# Fitting a minibinder to CFA/I fimbrial subunit B

A single arginine stands out among the serines, valines and alanines of this site on CFA/I fimbrial subunit B, a protein from Enterobacteriaceae. Its long, positively charged side chain extends from one of the target's strands, where a 79-residue minibinder met it in the starting model.

Target sequence: MKFKKTIGAMALTTMFVAVSASAVEKNITVTASVDPVIDLLQADGNALPSAVKLAYSPASKTFESYRVMTQVHTNDATKKVIVKLADTPQLTDVLNSTVQMPISVSWGGQVLSTTAKEFEAAALGYSASGVNGVSSSQELVISAAPKTAGTAPTAGNYSGVVSLVMTLGS

Starting binder: SDYYYKEEEKDGILTVAVEKDEDGYVEIVHFKYTKKDENGNPISSSIIPFWIPPDEGVKPDELKDYFDFDEIKEFLKNQ

Backbone model:
């Protein structure tokens, strides 16, 4: 029996997260079915933040990367993990949708895109025996940059969504 | 997407990944620098994206002419 159906509905959960002077909400989509379970948590065991703020550096005219160490939690540590972004992420000025900045996401040493990346169970370094597992620490990195390199971004409040999708392979 | 370029140093790794349009021109380039400890283990990464305007028509093998890789690498090392 195929488990094809768990991801599609989550692609419609695009919530705007404002990255400016206020907290913003970001939905991290984690696909699960009754049989397999997968979740991505901070290495301290807490949920990923629903919102992140990228610190702007006027001197470099760029944003500092947001970094957090994460671990995969699964009830089937023998399976590969398939990771992608549901959509290409970007920051958009909340008052002017034509003012945008690109976003980069890296997880587990790989730059993510809408093209799926496969992580073999051995590469994830699960610490448990049997089918339950907590992976070794895997870094999540998120950053943004002005649309034009070397140019300061237009002043404004920007928001974007990173929709990270993880599934167990077959 | 696909990694286009990887430069390994003693203290880190520069990785360049691209997202291309249907004609094979680069739309987004991601520069990532991963710092390594004295044993060669990765510690942390910094990443920065750039869009390439669609009318520039830049192929992946032209990225070194379009961007100063050394300048970006040094920026990322200091994040």
């Amino acid at each position: 029996m195929k488990f094809k159906k768990t991801i599609g509905a989550m692609a419609l959960t695009t919530m705007f997260v404002a990255v400016s002077a206020s907290a913003v909400e970001k939905n991290i989509t984690v696909t699960a079915s009754v049989d397999p379970v997968i979740d991505l948590l901070q290495a301290d065991g807490n949920a990923l933040p629903s919102a992140v703020k990228l610190a702007y550096s006027p001197a470099s005219k760029t944003f500092e990367s947001y970094r957090v160490m994460t671990q995969v939690h699964t009830n089937d540590a023998t399976k590969k993990v398939i990771v992608k972004l549901a959509d290409t992420p970007q920051l958009t000025d909340v008052l002017n949708s034509t003012v945008q900045m690109p976003i980069s996401v890296s997880w587990g040493g790989q730059v993510l895109s809408t093209t799926a990346k496969e992580f073999e169970a051995a590469a994830l370094g699960y610490s448990a025996s049997g089918v339950n597992g907590v992976s070794s620490s895997q870094e999540l990195v998120i950053s943004a940059a002005p649309k034009t390199a070397g140019t300061a971004p237009t002043a404004g409040n920007y928001s974007g969504v990173v929709s990270l999708v993880m599934t167990l392979g077959s | 997407s696909d990694y286009y370029y990887k430069e390994e140093e003693k203290d880190g790794i520069l990785t360049v990944a691209v997202e291309k349009d249907e004609d094979g021109y680069v739309e987004i380039v991601h520069f990532k620098y991963t710092k390594k400890d004295e044993n060669g283990n990765p510690i942390s990464s910094s990443i920065i994206p750039f869009w390439i305007p669609p009318d520039e028509g830049v192929k992946p093998d032209e990225l070194k002419d379009y961007f100063d890789f050394d300048e970006i690498k040094e920026f990322l090392k200091n994040q």

The arginine is target R67. The binder's fourth strand ran past it and on toward target P102 and A145, while its other strands gathered around target V111. Each round tried a mutation on the best design so far. All structures, and all gains, losses and ties, were computed estimates rather than measurements.

## Round 1: E19Y

E19, on the binder's second strand, rested against target S113. With tyrosine there, predicted binding was far weaker. The variant had no reliable placement on the target, so its contacts could not be read. A bulky ring may have been hard to accommodate, or something specific to glutamate may have been lost.

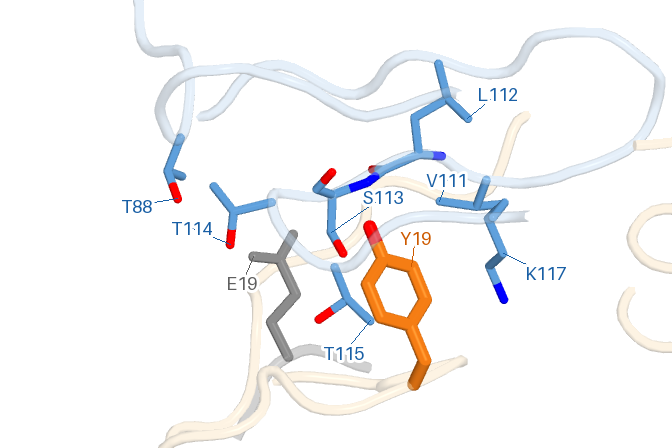
E19Y overlaid on the earlier design's pose near target S113 and T88, with the old side chain gray, the new one orange and target residues blue. Only one of the repeated predictions is pictured each time, with dashes for its possible hydrogen bonds; the discussion ignores those that don't recur across predictions.

## Round 2: A17E

Binder A17 touched target V111 with its methyl group. Changing it to glutamate was predicted to impair binding, and left the binder's position uncertain. A long, charged side chain probably fitted poorly so close to the valine.

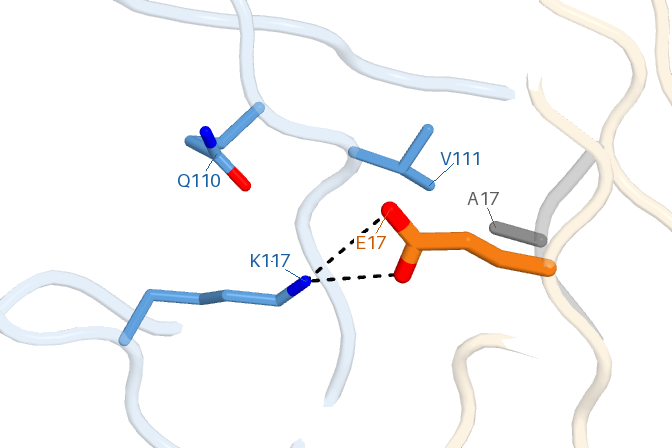
A17E with target Q110, V111 and K117.

## Round 3: P49T

On the fourth strand, binder P49 nestled among target P102, I103, S104, A144 and A145. The threonine variant scored far below the starting design, with no dependable model of the complex. Proline offers a compact nonpolar ring and restrains the backbone, and both may have mattered in this largely nonpolar spot.

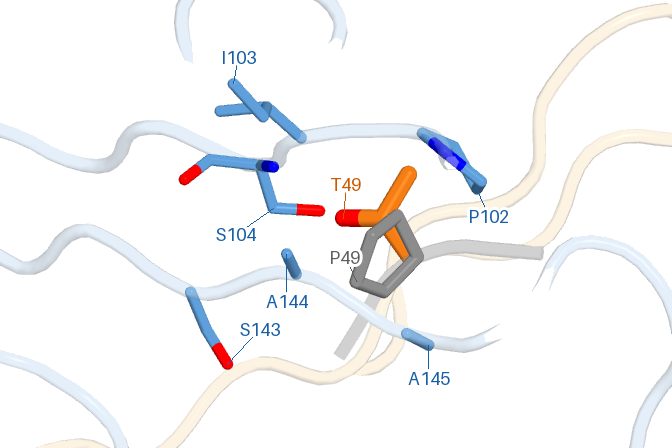
P49T superimposed on the earlier pose, between target P102 to S104 and S143 to A145.

## Round 4: S46F

Binder S46 made a hydrogen bond to target R67. Phenylalanine had a strongly negative predicted effect, and no convincing bound arrangement emerged. Its ring cannot stand in for a hydroxyl and needs much more room, so lost bonding and crowding were both plausible causes.

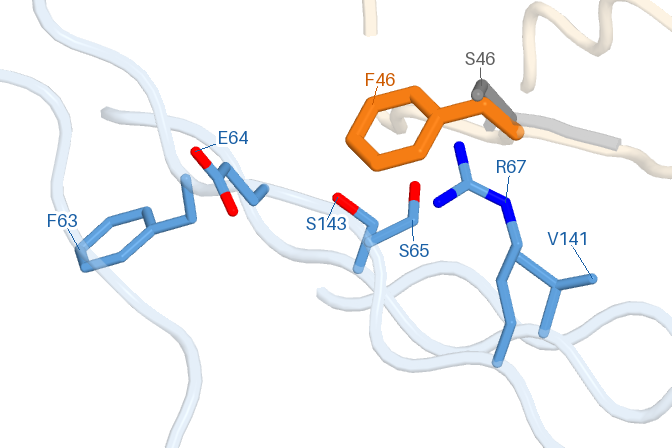
S46F laid over the earlier pose beside target S65, R67 and V141.

## Round 5: W51D

The broad ring of binder W51 lay against target Q90, Q100, M101, P102 and K147. With aspartate in its place, the design was predicted to bind much more weakly and could not be positioned reliably. Any attraction to K147 apparently failed to make up for the lost aromatic surface.

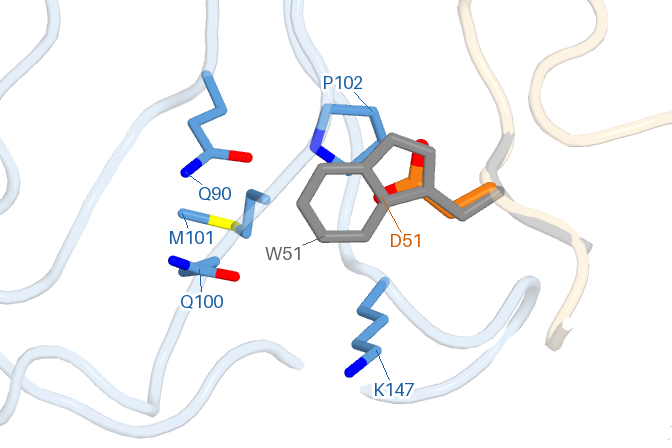
W51D on the earlier pose, with target Q90, Q100, M101, P102 and K147.

## Round 6: V18I

Binder V18, on the second strand, had no consistent contact with the target. The isoleucine variant scored below the starting design, and its binding geometry was uncertain. The contacts offered no explanation for the cost of such a modest change.

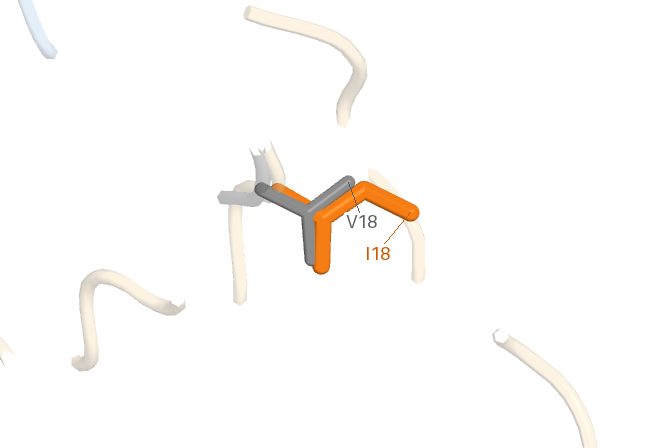
V18I, with no target residue near enough to draw.

## Round 7: I47Y

Binder I47 hydrogen-bonded through its backbone to target S65 and S143, while its side chain met S104, V111 and V141. Tyrosine was predicted to impair binding severely, leaving no trustworthy pose. The space between these target strands seemed to suit a branched aliphatic group better than a long ring with a polar tip.

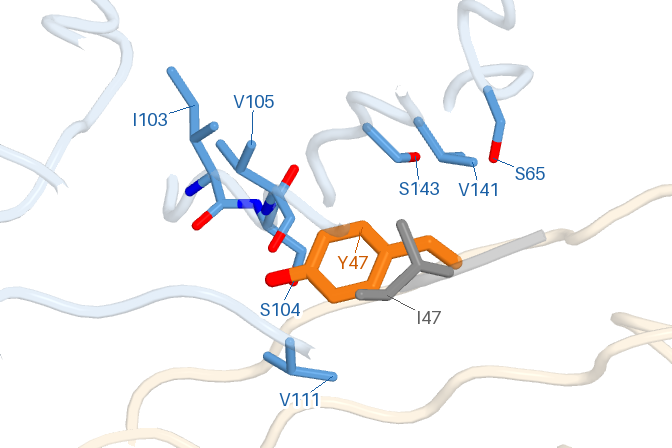
I47Y overlaid on the earlier pose among target S65, S104, V111, V141 and S143.

## Round 8: A17D

Aspartate was tried next in place of binder A17, the neighbor of target V111. Predicted binding was essentially unchanged, and the starting design stayed in place. D17 still touched V111, although binder I47 no longer did. Since aspartate is a shorter version of glutamate, the trouble in round 2 probably owed more to length than to charge.

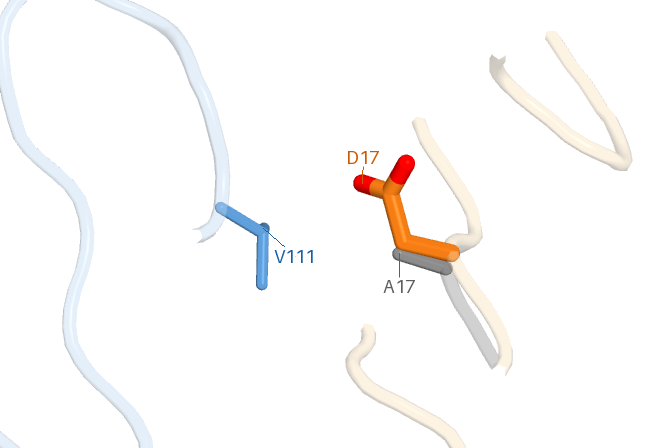
A17D next to target V111.

## Round 9: S44D

Binder S44, on the fourth strand, only grazed target R67 and E139. Aspartate was predicted to improve binding, and this variant became the best design so far. D44 settled against R67, where opposite charges offered a likely benefit, although no hydrogen bond between them appeared. Elsewhere, binder Q79 gained a hydrogen bond to the backbone of target S65, and I47 lost touch with V111.

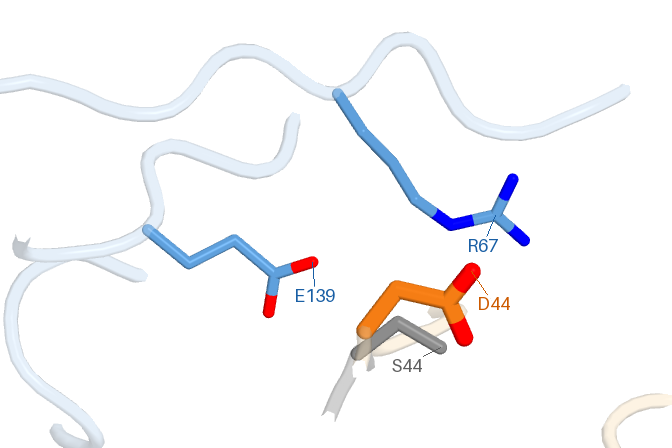
S44D with target R67 and E139.

## Round 10: K32L

On the third strand, binder K32 hydrogen-bonded to target S106 and the backbone of G109. Leucine scored far above the best design so far and was carried forward with S44D.

L32 gave up those bonds and made close contact with S106, G109 and V111. Burying a lysine's charge is costly, and hydrogen bonds do not always repay that cost. Leucine probably covered this patch, including the nonpolar valine, more cheaply.

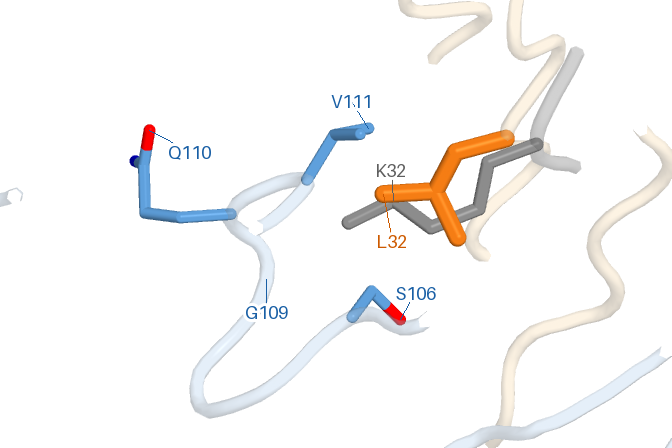
L32 replacing K32 beside target S106, G109, Q110 and V111.

## Round 11: I47Q

By now, binder I47 sat among target S104 to S106 and V141 to S143, with a backbone hydrogen bond to S65. The glutamine variant was predicted to bind more weakly.

Q47 hydrogen-bonded to S106, S143 and the backbones of S104 and V141, but lost the contacts with S65, V105 and I142. Binder E19 also gained a bond to target T88, while Y3 lost one to Q110. Together with round 7, this suggested that a snug aliphatic fit was worth more here than added polar groups.

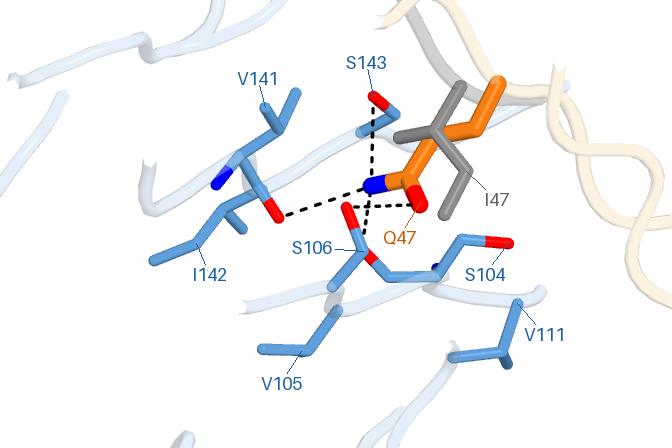
I47Q between target S104 to S106 and V141 to S143.

## Round 12: H30V

Binder H30, on the third strand, hydrogen-bonded to target S104 and leaned against both S104 and V111. Valine made predicted binding much weaker, with no clear placement of the binder. Being shorter and unable to hydrogen-bond through its side chain, it probably gave up both reach and a polar anchor.

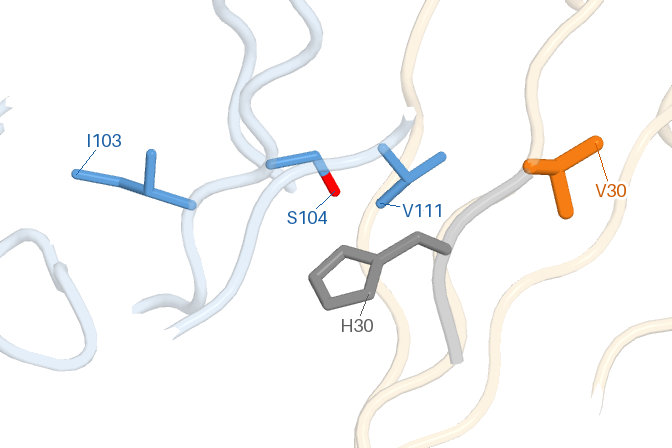
H30V superimposed on the earlier pose near target I103, S104 and V111.

## Round 13: F75M

F75, in the binder's second helix, rested on target T62. The predicted effect of methionine was positive, and the mutation joined S44D and K32L in the best design so far. M75 only brushed T62, but binder I48 gained contact with that residue, while Y3 lost its hydrogen bond to Q110. The flexible methionine may have let I48 settle closer, though the contacts did not establish a cause.

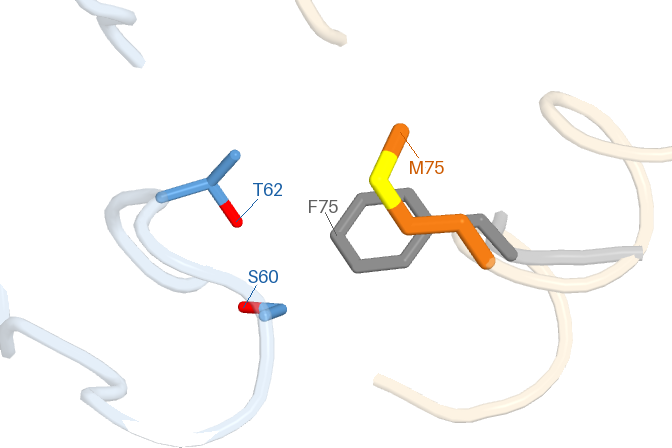
F75M with target S60 and T62.

## Round 14: V18Y

Binder V18, still without a regular partner on the target, was changed to tyrosine. The variant scored about level with the best design so far and was not kept. Y18 made no lasting contact either, although binder D2 gained a hydrogen bond to target S113. Size alone could not explain why tyrosine was tolerated when isoleucine, in an earlier design, was not.

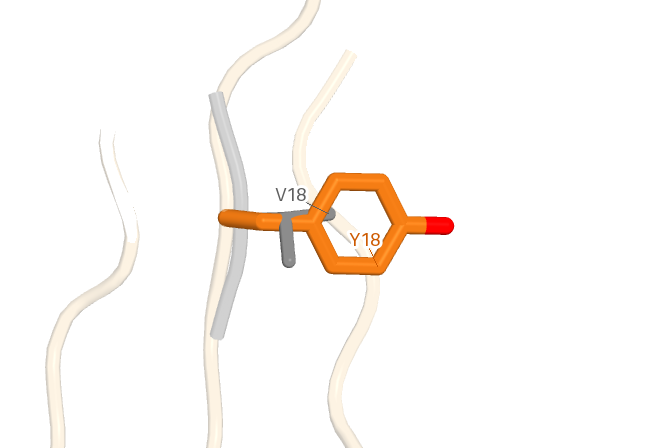
V18Y, with no target residues within drawing range.

## Round 15: I48D

Binder I48 lay against target T62 and A145. With aspartate, the design was predicted to bind far more weakly. D48 made only glancing contact with S104, S143 and A144.

The changes spread along the strand: binder D44 left R67, and I47 lost its backbone bond to S65 and its contact with V105. New contacts from binder I28 to P102, L32 to Q110 and I47 to V111 did not compensate. A charge on this fairly nonpolar surface probably pushed the strand out of position.

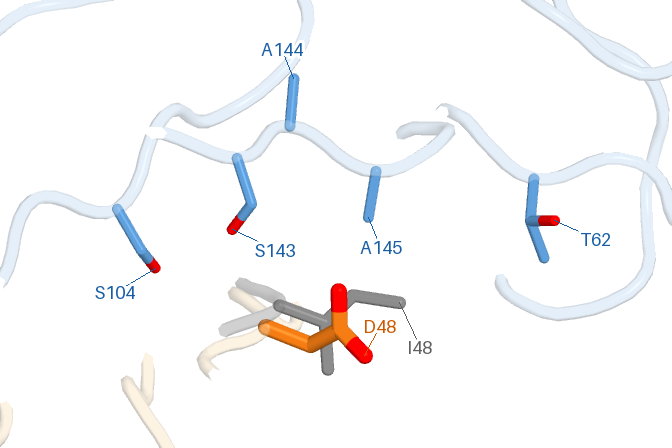
I48D with target T62, S104, S143, A144 and A145.

## Round 16: A17R

Binder A17, still touching target V111, was replaced with arginine. This scored far below the best design so far, and the complex could not be modelled with confidence. The result fitted a length limit, with alanine and aspartate tolerated and longer side chains disfavored. Repulsion from nearby target K117 may have added to the cost.

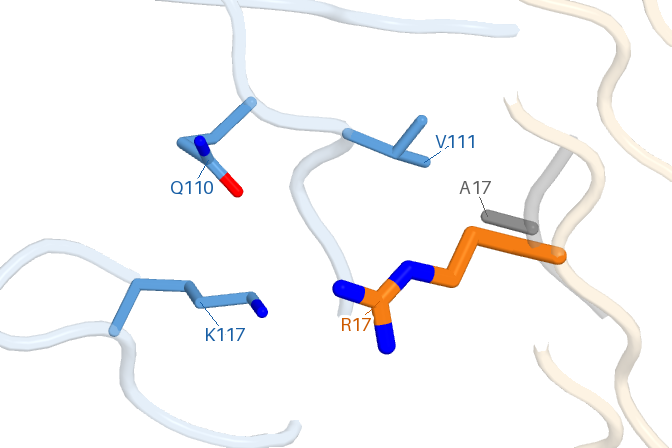
A17R near target Q110, V111 and K117.

## Round 17: S45T

Binder S45 made backbone hydrogen bonds to target R67 and E139, and its side chain also bonded to E139. Threonine had a large negative predicted effect and left the bound arrangement unresolved. It retains a hydroxyl, so its extra methyl group may have crowded the closely paired strands.

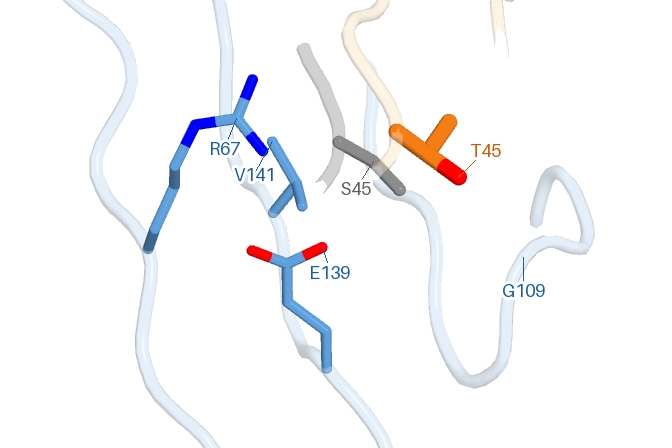
S45T with target R67, G109, E139 and V141.

## Round 18: E19D

At this stage, binder E19 made only faint contact with target T88. Shortening it to aspartate was predicted to impair binding greatly, and no reliable pose remained. Tyrosine had also fared badly, so glutamate's combination of reach and charge may have mattered, but its sparse contacts did not explain such sensitivity.

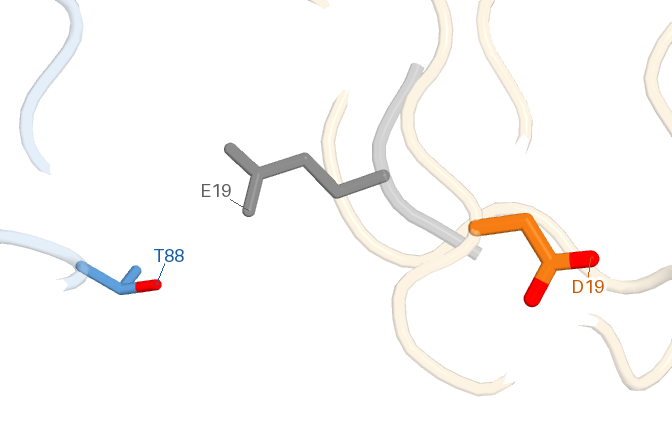
E19D laid over the earlier pose beside target T88.

## What this target wants from a binder

The best design overall was S44D+K32L+F75M. Its predicted binding was far stronger than that of the starting design, and its interface was modelled with confidence.

Final binder: SDYYYKEEEKDGILTVAVEKDEDGYVEIVHFLYTKKDENGNPIDSSIIPFWIPPDEGVKPDELKDYFDFDEIKEMLKNQ

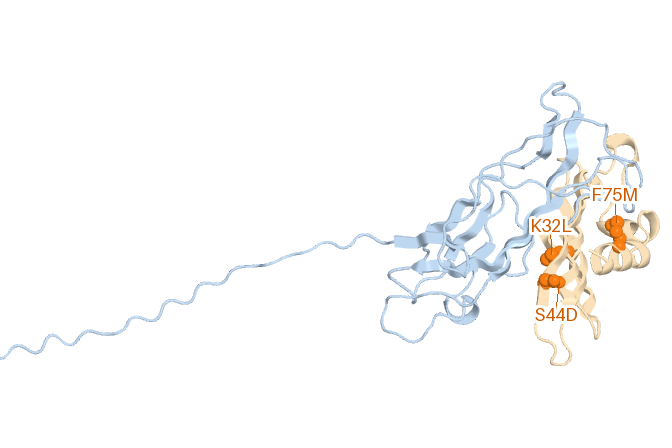
The final complex, with the target pale blue, the binder pale orange and the side chains that differ from the start as orange spheres.

The predictions favored an interface built on the binder's fourth strand, held by backbone hydrogen bonds to target S65, R67 and E139. Its polar end called for short side chains: aspartate at binder position 44 beside R67, and serines at 45 and 46 bonding to E139 and R67. Farther along, the preference turned nonpolar, with I47 between the target's S104 and V141 strands, I48 against T62 and A145, P49 beside P102 and A144, and W51 against K147.

Around target V111, the predictions favored leucine at binder position 32, a short residue at 17, and histidine at 30, where it could also bond to S104. Toward the edges, they preferred methionine to phenylalanine at 75 and, for unclear reasons, glutamate at 19.

The changes to avoid, by these predictions, were added bulk at binder positions 45 to 47, long side chains at 17, and polar or charged replacements at 47, 48, 49 and 51. Extra hydrogen bonds were a poor guide at positions 32 and 47, where a well-fitting aliphatic side chain scored above a polar one.